Side-chain choices in a minibinder for a Novispirillaceae response regulator

The starting design is a 67-residue minibinder that rests two helices against a two-component system response regulator from Novispirillaceae. The target sequence may represent just one domain of that protein. Every structure and binding outcome here is a computational prediction, with no experimental measurement behind it.

Target: MTIPKGDLPPLILMVDDNRADVELTHEALLELPVVPEFQSVSDGLAALEYLHQRGAHAGARRPDLILLDLNMPRMDGRATLEALKADEALCDIPVVVLTTSESERDVLDCYRKHCAAFLTKPVTVEELIGKLEAVCQLWLSGVAALPRRPVRH

Starting design: PHPPYGLSDEQKLAAIRRLVELIDATPKGTRLEDNFIEMARNDANAIDEDSEYYAEGQRLLREILAR

This is the structural model for those sequences.
């Protein structure tokens, strides 16, 4: 069944090489009052291919929010965040970082590369649901448009 | 080089402004309020100190924490 006005549910892209964390996050999102559409890729290079609609991702929907893990083996999350920010087509997509690191250095490095929020991966599924609800309320439901680059004549 | 407008720091400030609204609409002492406050603290402290958005971000955080 399609929505008559053509609006689609919000889309979250998760970038994380840990399949268990991806599956847990997806299950937690299903517990929310409004369930976003969910896609995942396993590393930063795959994320950039997805976001540029390259190869197998031709025609892929642009996500409204990116969940990004910092500690990935190939192109780590810090390098991925930098690449997203440097790309004028992608830099306005909010990025929420999920990581096991609580060190102040990792937090500062991540936020200097313009992530929307930094969340330590929670210990319990109930904590995860609560954090995802807050993230979705901020970025996906009724959020005023993020500031965009001014257009000049 | 990055665009001159610092869109991510500006986006952080916009998020903090939205978080003020969400916090005001959320019952005090709830997990949801705590999560919004944590997000606002993280955003305000992540804005570059040299950014034109830094001082306002810190002001809003102080108001959030003071209730």
């Amino acid at each position: 069944m399609t929505i008559p006005k053509g609006d689609l549910p919000p889309l979250i892209l998760m970038v994380d090489d840990n399949r268990a964390d991806v599956e847990l996050t997806h299950e937690a999102l299903l517990e929310l009052p409004v369930v976003p559409e969910f896609q995942s890729v396993s590393d930063g290079l795959a994320a950039l291919e997805y976001l540029h609609q390259r190869g197998a991702h031709a025609g892929a929907r642009r996500p409204d929010l990116i969940l990004l893990d910092l500690n990935m083996p190939r192109m780590d999350g810090r390098a991925t965040l930098e690449a997203l920010k440097a790309d004028e087509a992608l830099c306005d997509i909010p990025v929420v970082v999920l990581t096991t690191s609580e060190s102040e250095r990792d937090v500062l490095d991540c936020y200097r590369k313009h992530c929307a929020a930094f969340l330590t991966k929670p210990v319990t599924v109930e904590e995860l649901i609560g954090k995802l609800e807050a993230v979705c309320q901020l970025w996906l439901s009724g959020v005023a448009a993020l500031p965009r680059r001014p257009v000049r004549h | 080089p990055h665009p001159p407008y610092g869109l991510s720091d500006e986006q952080k400030l916009a998020a903090i402004r939205r978080l003020v609204e969400l916090i005001d609409a959320t019952p005090k002492g709830t997990r949801l309020e705590d999560n919004f406050i944590e997000m606002a603290r993280n955003d305000a402290n992540a804005i570059d100190e040299d950014s034109e958005y830094y001082a306002e971000g810190q002001r809003l955080l102080r108001e959030i924490l003071a209730r």

On the binder's first helix, Arg18, Leu19 and Leu22 gather around target Leu138. On its second, Leu32, Phe36 and Met39 cover target Ala134, Asn35 and Glu38 meet target Lys131, and Asn42 lies against target Tyr111. Each design below alters the parent, meaning the best design so far, and all replacements are in the binder.

What does N35A do in the second helix?

Prediction: It outperforms the parent in silico by a wide margin and is carried forward. Asn35 hydrogen-bonds to the backbone of target Gly130 and leans on Lys131, while alanine keeps only the Lys131 contact. The binder shifts, bringing its Glu38 to target Leu119 and Thr120 and its Asn42 to target Val107. A smaller side chain probably lets the helix settle more favorably, outweighing the lost bond.

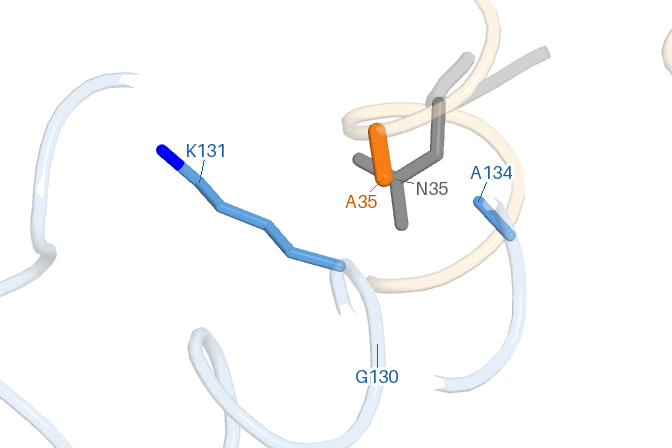
N35A, with the old side chain in gray, the new one in orange, and target Gly130, Lys131 and Ala134 in blue. Each close-up shows one of several predicted models, with close polar atoms joined by dashes; the text counts only contacts that most of the models share.

How does R31H, a turn earlier on that helix, fare?

Prediction: This design outperforms the parent in silico and takes its place. Arginine and histidine both lie against target Glu126 and Glu127, so the contacts do not explain the gain.

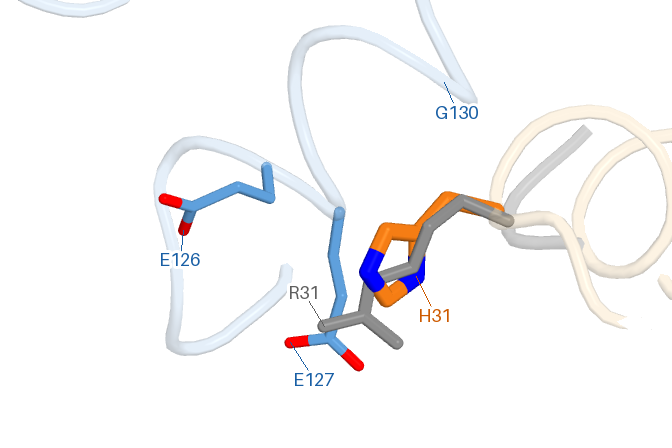
R31H beside target Glu126, Glu127 and Gly130.

What follows from pairing P4H in the opening loop with N42V in the second helix?

Prediction: The pair underperforms in silico, and the parent stays. Neither residue at position 4 holds a lasting contact with the target. Val42 still meets target Tyr111, but has no amide to reproduce asparagine's hydrogen bond to the backbone of target Phe118. That loss is a plausible cause, though the loop replacement may contribute.

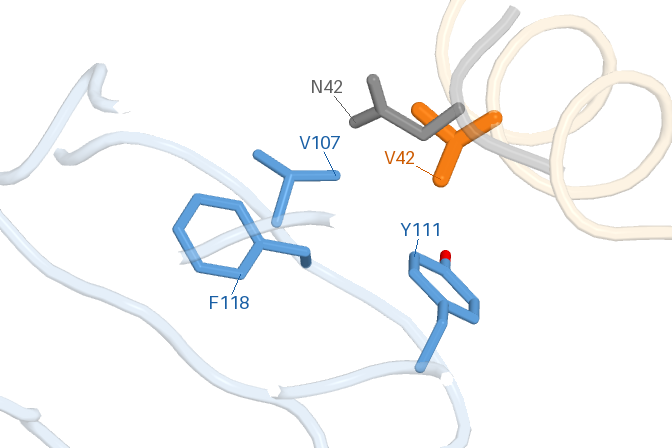
N42V among target Val107, Tyr111 and Phe118.

What if the second helix receives L32I and M39Q?

Prediction: In silico, the design underperforms badly and is set aside. Ile32 keeps leucine's contacts with target Glu133 and Ala134. Met39 spans target Leu119, Ala134, Val135 and Leu138, whereas glutamine touches Ala117 and Leu138 and hydrogen-bonds to the Ala116 backbone. One bond may not repay burying a polar amide in this hydrophobic patch, although the two replacements are not separated.

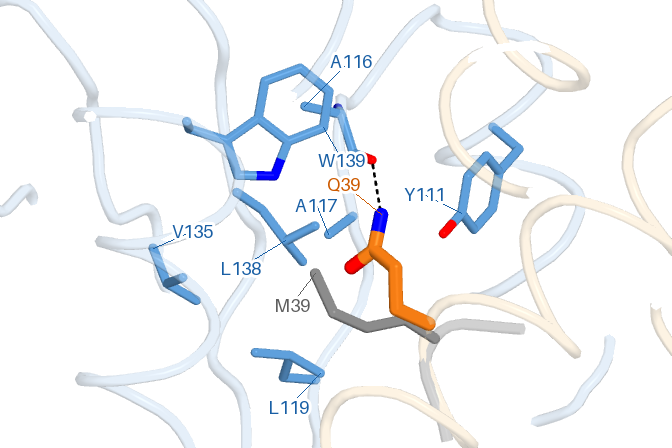
M39Q with nearby target residues, including Ala116, Ala117, Leu119, Val135 and Leu138.

How do L19F in the first helix and E38L in the second work together?

Prediction: They underperform the parent by a large margin in silico, and neither is kept. Phe19 stays against target Leu138, as leucine does. Glu38 has a salt bridge to target Lys131, a hydrogen bond to the Thr120 backbone and contact with Leu119, while Leu38 only grazes that area. Contacts from binder Lys12, Arg18 and Met39 also disappear. Either the bulky ring or the lost polar bonds could be responsible.

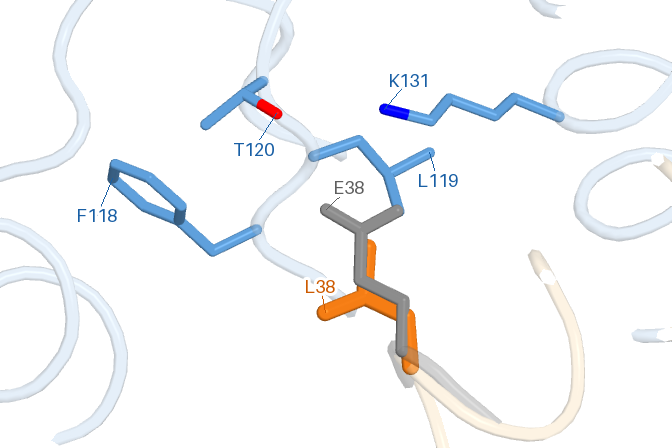
E38L near target Phe118, Leu119, Thr120 and Lys131.

What is the effect of P1N at the binder's amino terminus?

Prediction: The design roughly matches the parent in silico, and Pro1 remains. Neither proline nor asparagine engages the target consistently from this end of the loop.

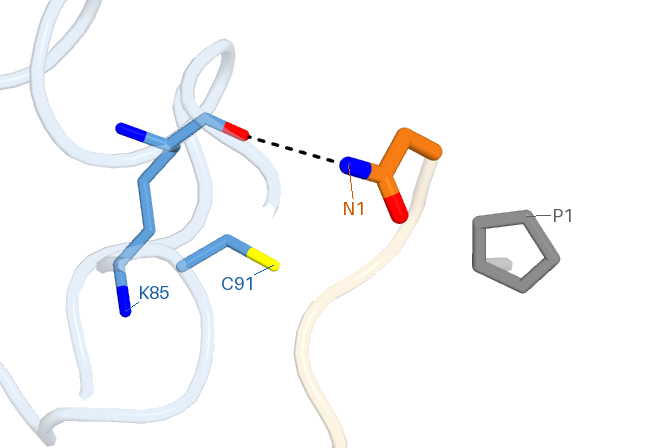
P1N near target Lys85 and Cys91, with the old binder laid onto the new pose.

What does A35L do in the second helix?

Prediction: It underperforms severely in silico, so alanine stays. Ala35 sits against target Lys131, but the leucine design has no reliable placement from which to read contacts. Since alanine also ranks above asparagine, this position seems to have room for only a small side chain.

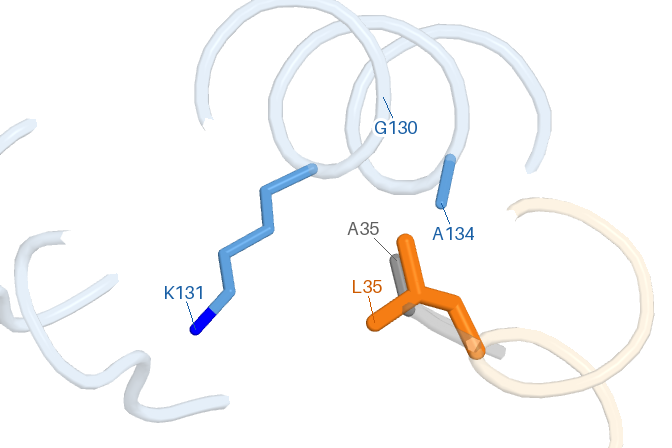
A35L beside target Gly130, Lys131 and Ala134.

How does K12F in the first helix compare?

Prediction: Phenylalanine underperforms lysine in silico and is dropped. Both rest against target Tyr111. Aromatic rings can pair favorably, but no benefit appears here, and the contacts leave the decline unexplained.

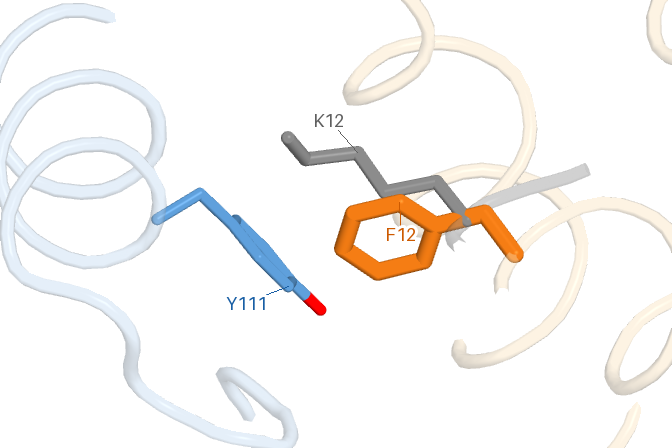
K12F next to target Tyr111.

What comes of K12R in the first helix with F36L in the second?

Prediction: The combination outperforms in silico and becomes the parent. Arg12 keeps lysine's contact with target Tyr111 and adds hydrogen bonds to the backbones of Tyr111 and Cys115, a role that suits its guanidinium group with several donors. Leu36 retains target Ala134 but gives up Gln137, which binder Leu22 and Leu32 now touch. The new bonds may drive the gain, but neither replacement is tested alone.

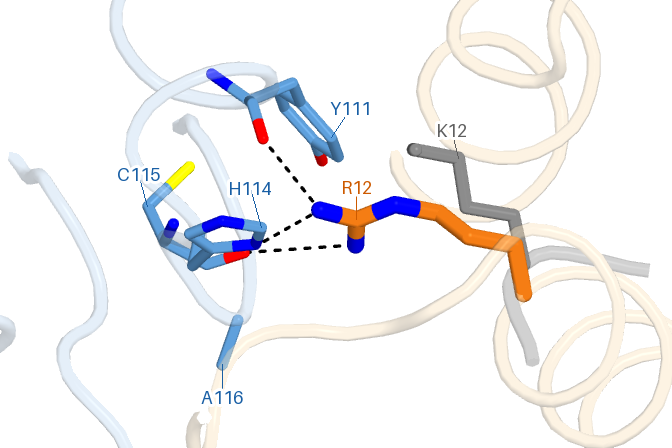
K12R with target Tyr111, His114, Cys115 and Ala116.

Where do L22N in the first helix and A35Q in the second leave the design?

Prediction: It greatly underperforms in silico, and the parent stands. In the parent, Leu22 covers target Gln137 and Leu138, and Ala35 meets target Lys131. The variant cannot be placed on the target with confidence. Crowding at position 35 would fit the earlier results, and losing hydrophobic cover at position 22 could add to it.

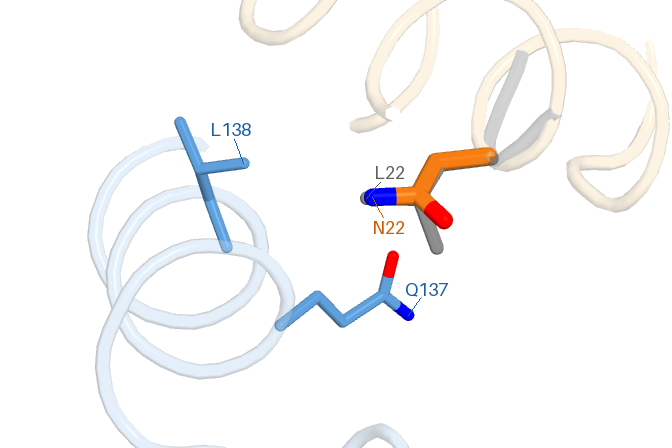
L22N near target Gln137 and Leu138, with the variant laid onto the parent's pose.

What happens with R12K and L36A, one on each of these helices?

Prediction: Together they underperform in silico and are not retained. Lys12 still touches target Tyr111 but lacks arginine's backbone hydrogen bonds, and Ala36 scarcely reaches target Ala134, which leucine covers. Either loss could matter, and contacts gained elsewhere apparently do not compensate.

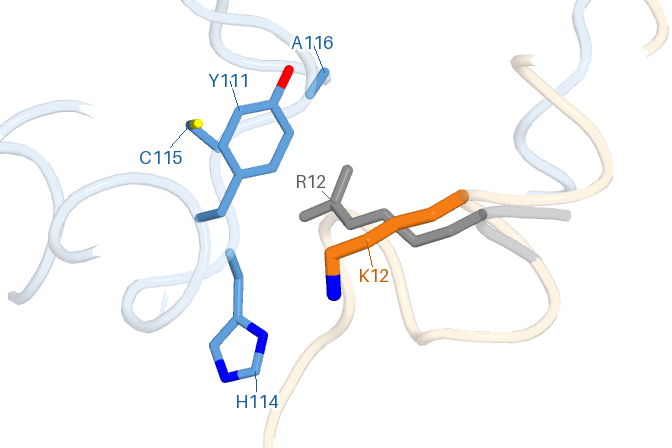
R12K beside target Tyr111, His114, Cys115 and Ala116.

How does the second helix respond to M39V?

Prediction: Valine underperforms in silico, leaving Met39 in place. It keeps methionine's contacts with target Ala117 and Leu138 but misses Ala134. The binder shifts, its Arg18 leaving target Leu138 and its Leu22 leaving target Gln137. Hydrophobicity alone seems insufficient here, and methionine's flexible reach probably matters too.

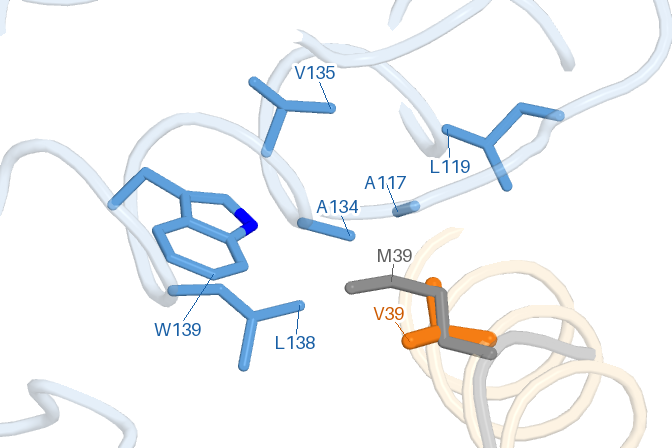
M39V among target Ala117, Leu119, Ala134, Val135, Leu138 and Trp139.

What results from A15V in the first helix and E38I in the second?

Prediction: This design outperforms the parent in silico, and both replacements carry forward. Ala15 only brushes target Leu138, while the larger valine nestles against Leu138 and Trp139. The backbone of binder Leu7 also gains a hydrogen bond to target His114. Ile38 gives up the salt bridge to target Lys131 and just skims Phe118 and Leu119. Better hydrophobic filling at position 15 may explain the gain, though it is not isolated. The salt bridge is dispensable, at least in this combination.

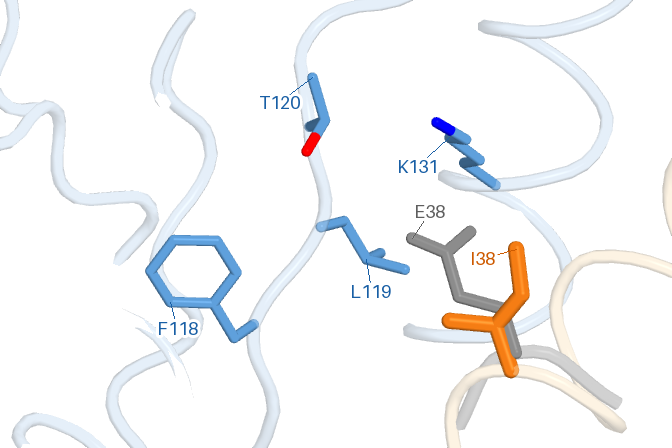
E38I near target Phe118, Leu119, Thr120 and Lys131.

How do L19Y in the first helix and H31N in the second fare?

Prediction: The design underperforms sharply in silico and is discarded. Tyr19 keeps the contact with target Leu138. Asn31, like histidine, meets target Glu126 and Glu127, and it adds a hydrogen bond to the Glu126 backbone. Elsewhere, binder Leu7 and Arg12 lose their bonds to target His114 and Cys115, respectively. As with phenylalanine, a ring at position 19 may disturb the fit, but each case includes another replacement.

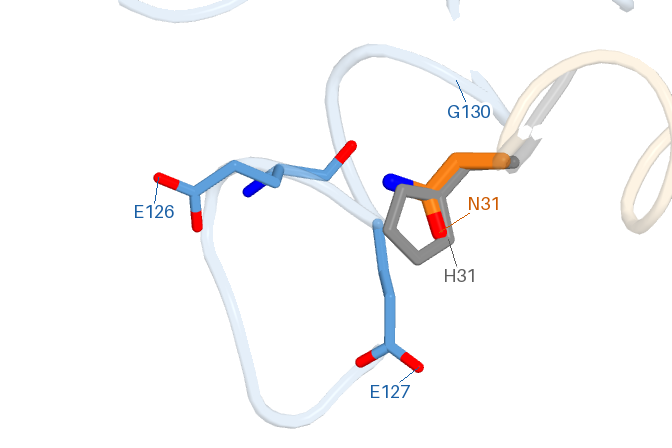
H31N beside target Glu126, Glu127 and Gly130.

What about L19H in the first helix with L32R in the second?

Prediction: In silico, these underperform the parent, which is retained. His19 still touches target Leu138. Leu32 lies on target Glu133, Ala134 and Gln137, whereas arginine forms a salt bridge with Glu133, hydrogen-bonds to Gln137 and also reaches Gly130. However, binder Met39 leaves target Leu138, and binder Asn42 loses its bond to target Phe118. The new polar contacts may not offset those losses, which either replacement could cause.

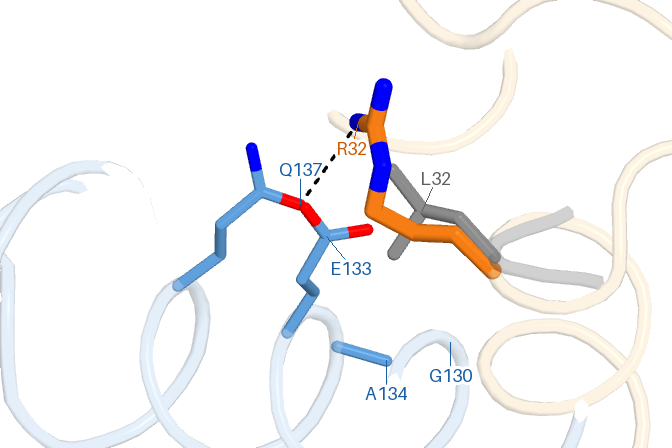
L32R with target Gly130, Glu133, Ala134 and Gln137.

What does D43L do farther along the second helix?

Prediction: It underperforms in silico, so Asp43 stays. Aspartate makes only glancing contact with target Tyr111 and Ala116. Leucine settles against Tyr111, while binder Arg12 loses its packing on that residue and its bond to target Cys115. The new contact seems to come at a neighbor's expense.

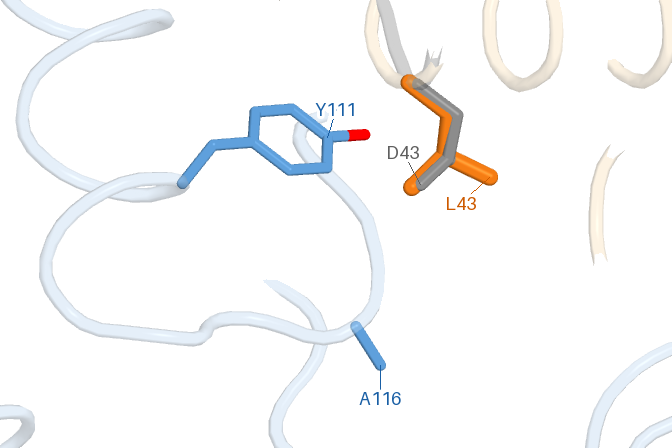
D43L next to target Tyr111 and Ala116.

How does R12L in the first helix combine with N45T in the second?

Prediction: The pair underperforms the parent in silico and is left behind. Leu12 has no persistent target contact, forfeiting arginine's bonds to target Tyr111 and Cys115, and binder Leu7 loses its bond to target His114. Position 45 hardly reaches target Leu108 with either side chain. Losing arginine is the likelier cause, even though binder Asp43 gains a hydrogen bond to target Tyr111.

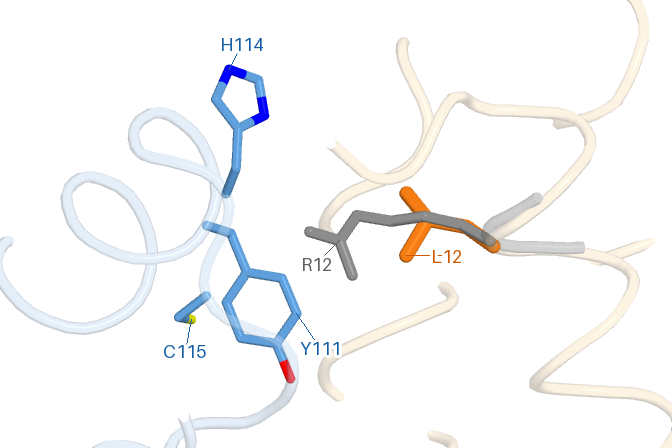
R12L near target Tyr111, His114 and Cys115.

What is the effect of G6V in the opening loop?

Prediction: It performs about level with the parent in silico and is not adopted. Valine rests on target His114, which glycine only brushes, but binder Tyr5 loses contact with target Cys91. The two effects may cancel.

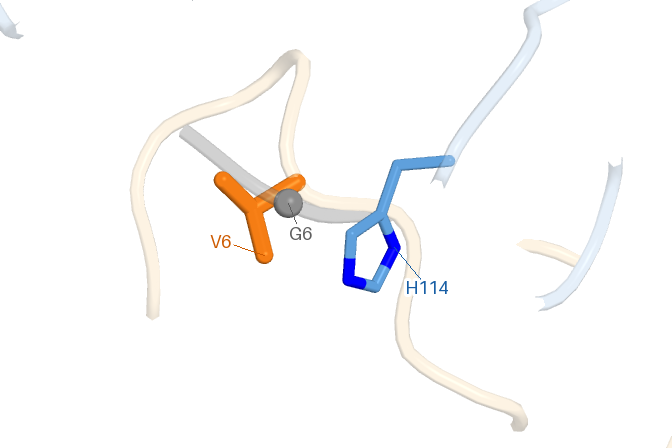
G6V beside target His114.

The best design overall carries K12R, A15V, R31H, N35A, F36L and E38I. It far outperforms the starting design in silico, and its interface is predicted with confidence.

Final design: PHPPYGLSDEQRLAVIRRLVELIDATPKGTHLEDALIIMARNDANAIDEDSEYYAEGQRLLREILAR

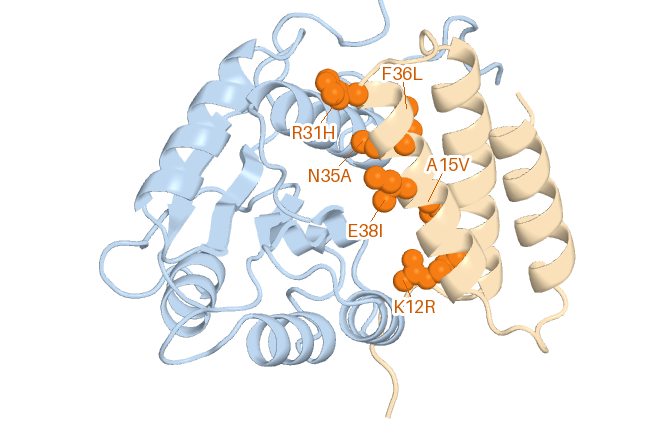
The final complex, with the target in pale blue, the binder in pale orange, and side chains that differ from the start as orange spheres.

The predictions favor a binder that covers the target's Ala134, Leu138 and Trp139 with nonaromatic hydrophobic side chains: Val15, Leu19 and Leu22 from the first helix, and Leu32, Leu36 and Met39 from the second. Single replacements give the clearest guidance, favoring a small alanine at binder position 35 and a long, flexible methionine over valine at 39.

Around that core, the predictions favor hydrogen bonds to the target's backbone, from binder Arg12 to Tyr111 and Cys115 and from binder Asn42 to Phe118, although this evidence comes from paired replacements. On the binder, histidine is preferred to arginine at 31, position 38 need not be charged, and the loop replacements at 1 and 6 make little difference.

For predicted binding, the binder choices to avoid are larger side chains at 35, phenylalanine at 12 and leucine at 43. Paired replacements also argue, less firmly, against rings at 19, polar residues at 22 or 39, leucine at 12 and alanine at 36. An added hydrogen bond or salt bridge appears to be of little value when the existing interface is disturbed along with it.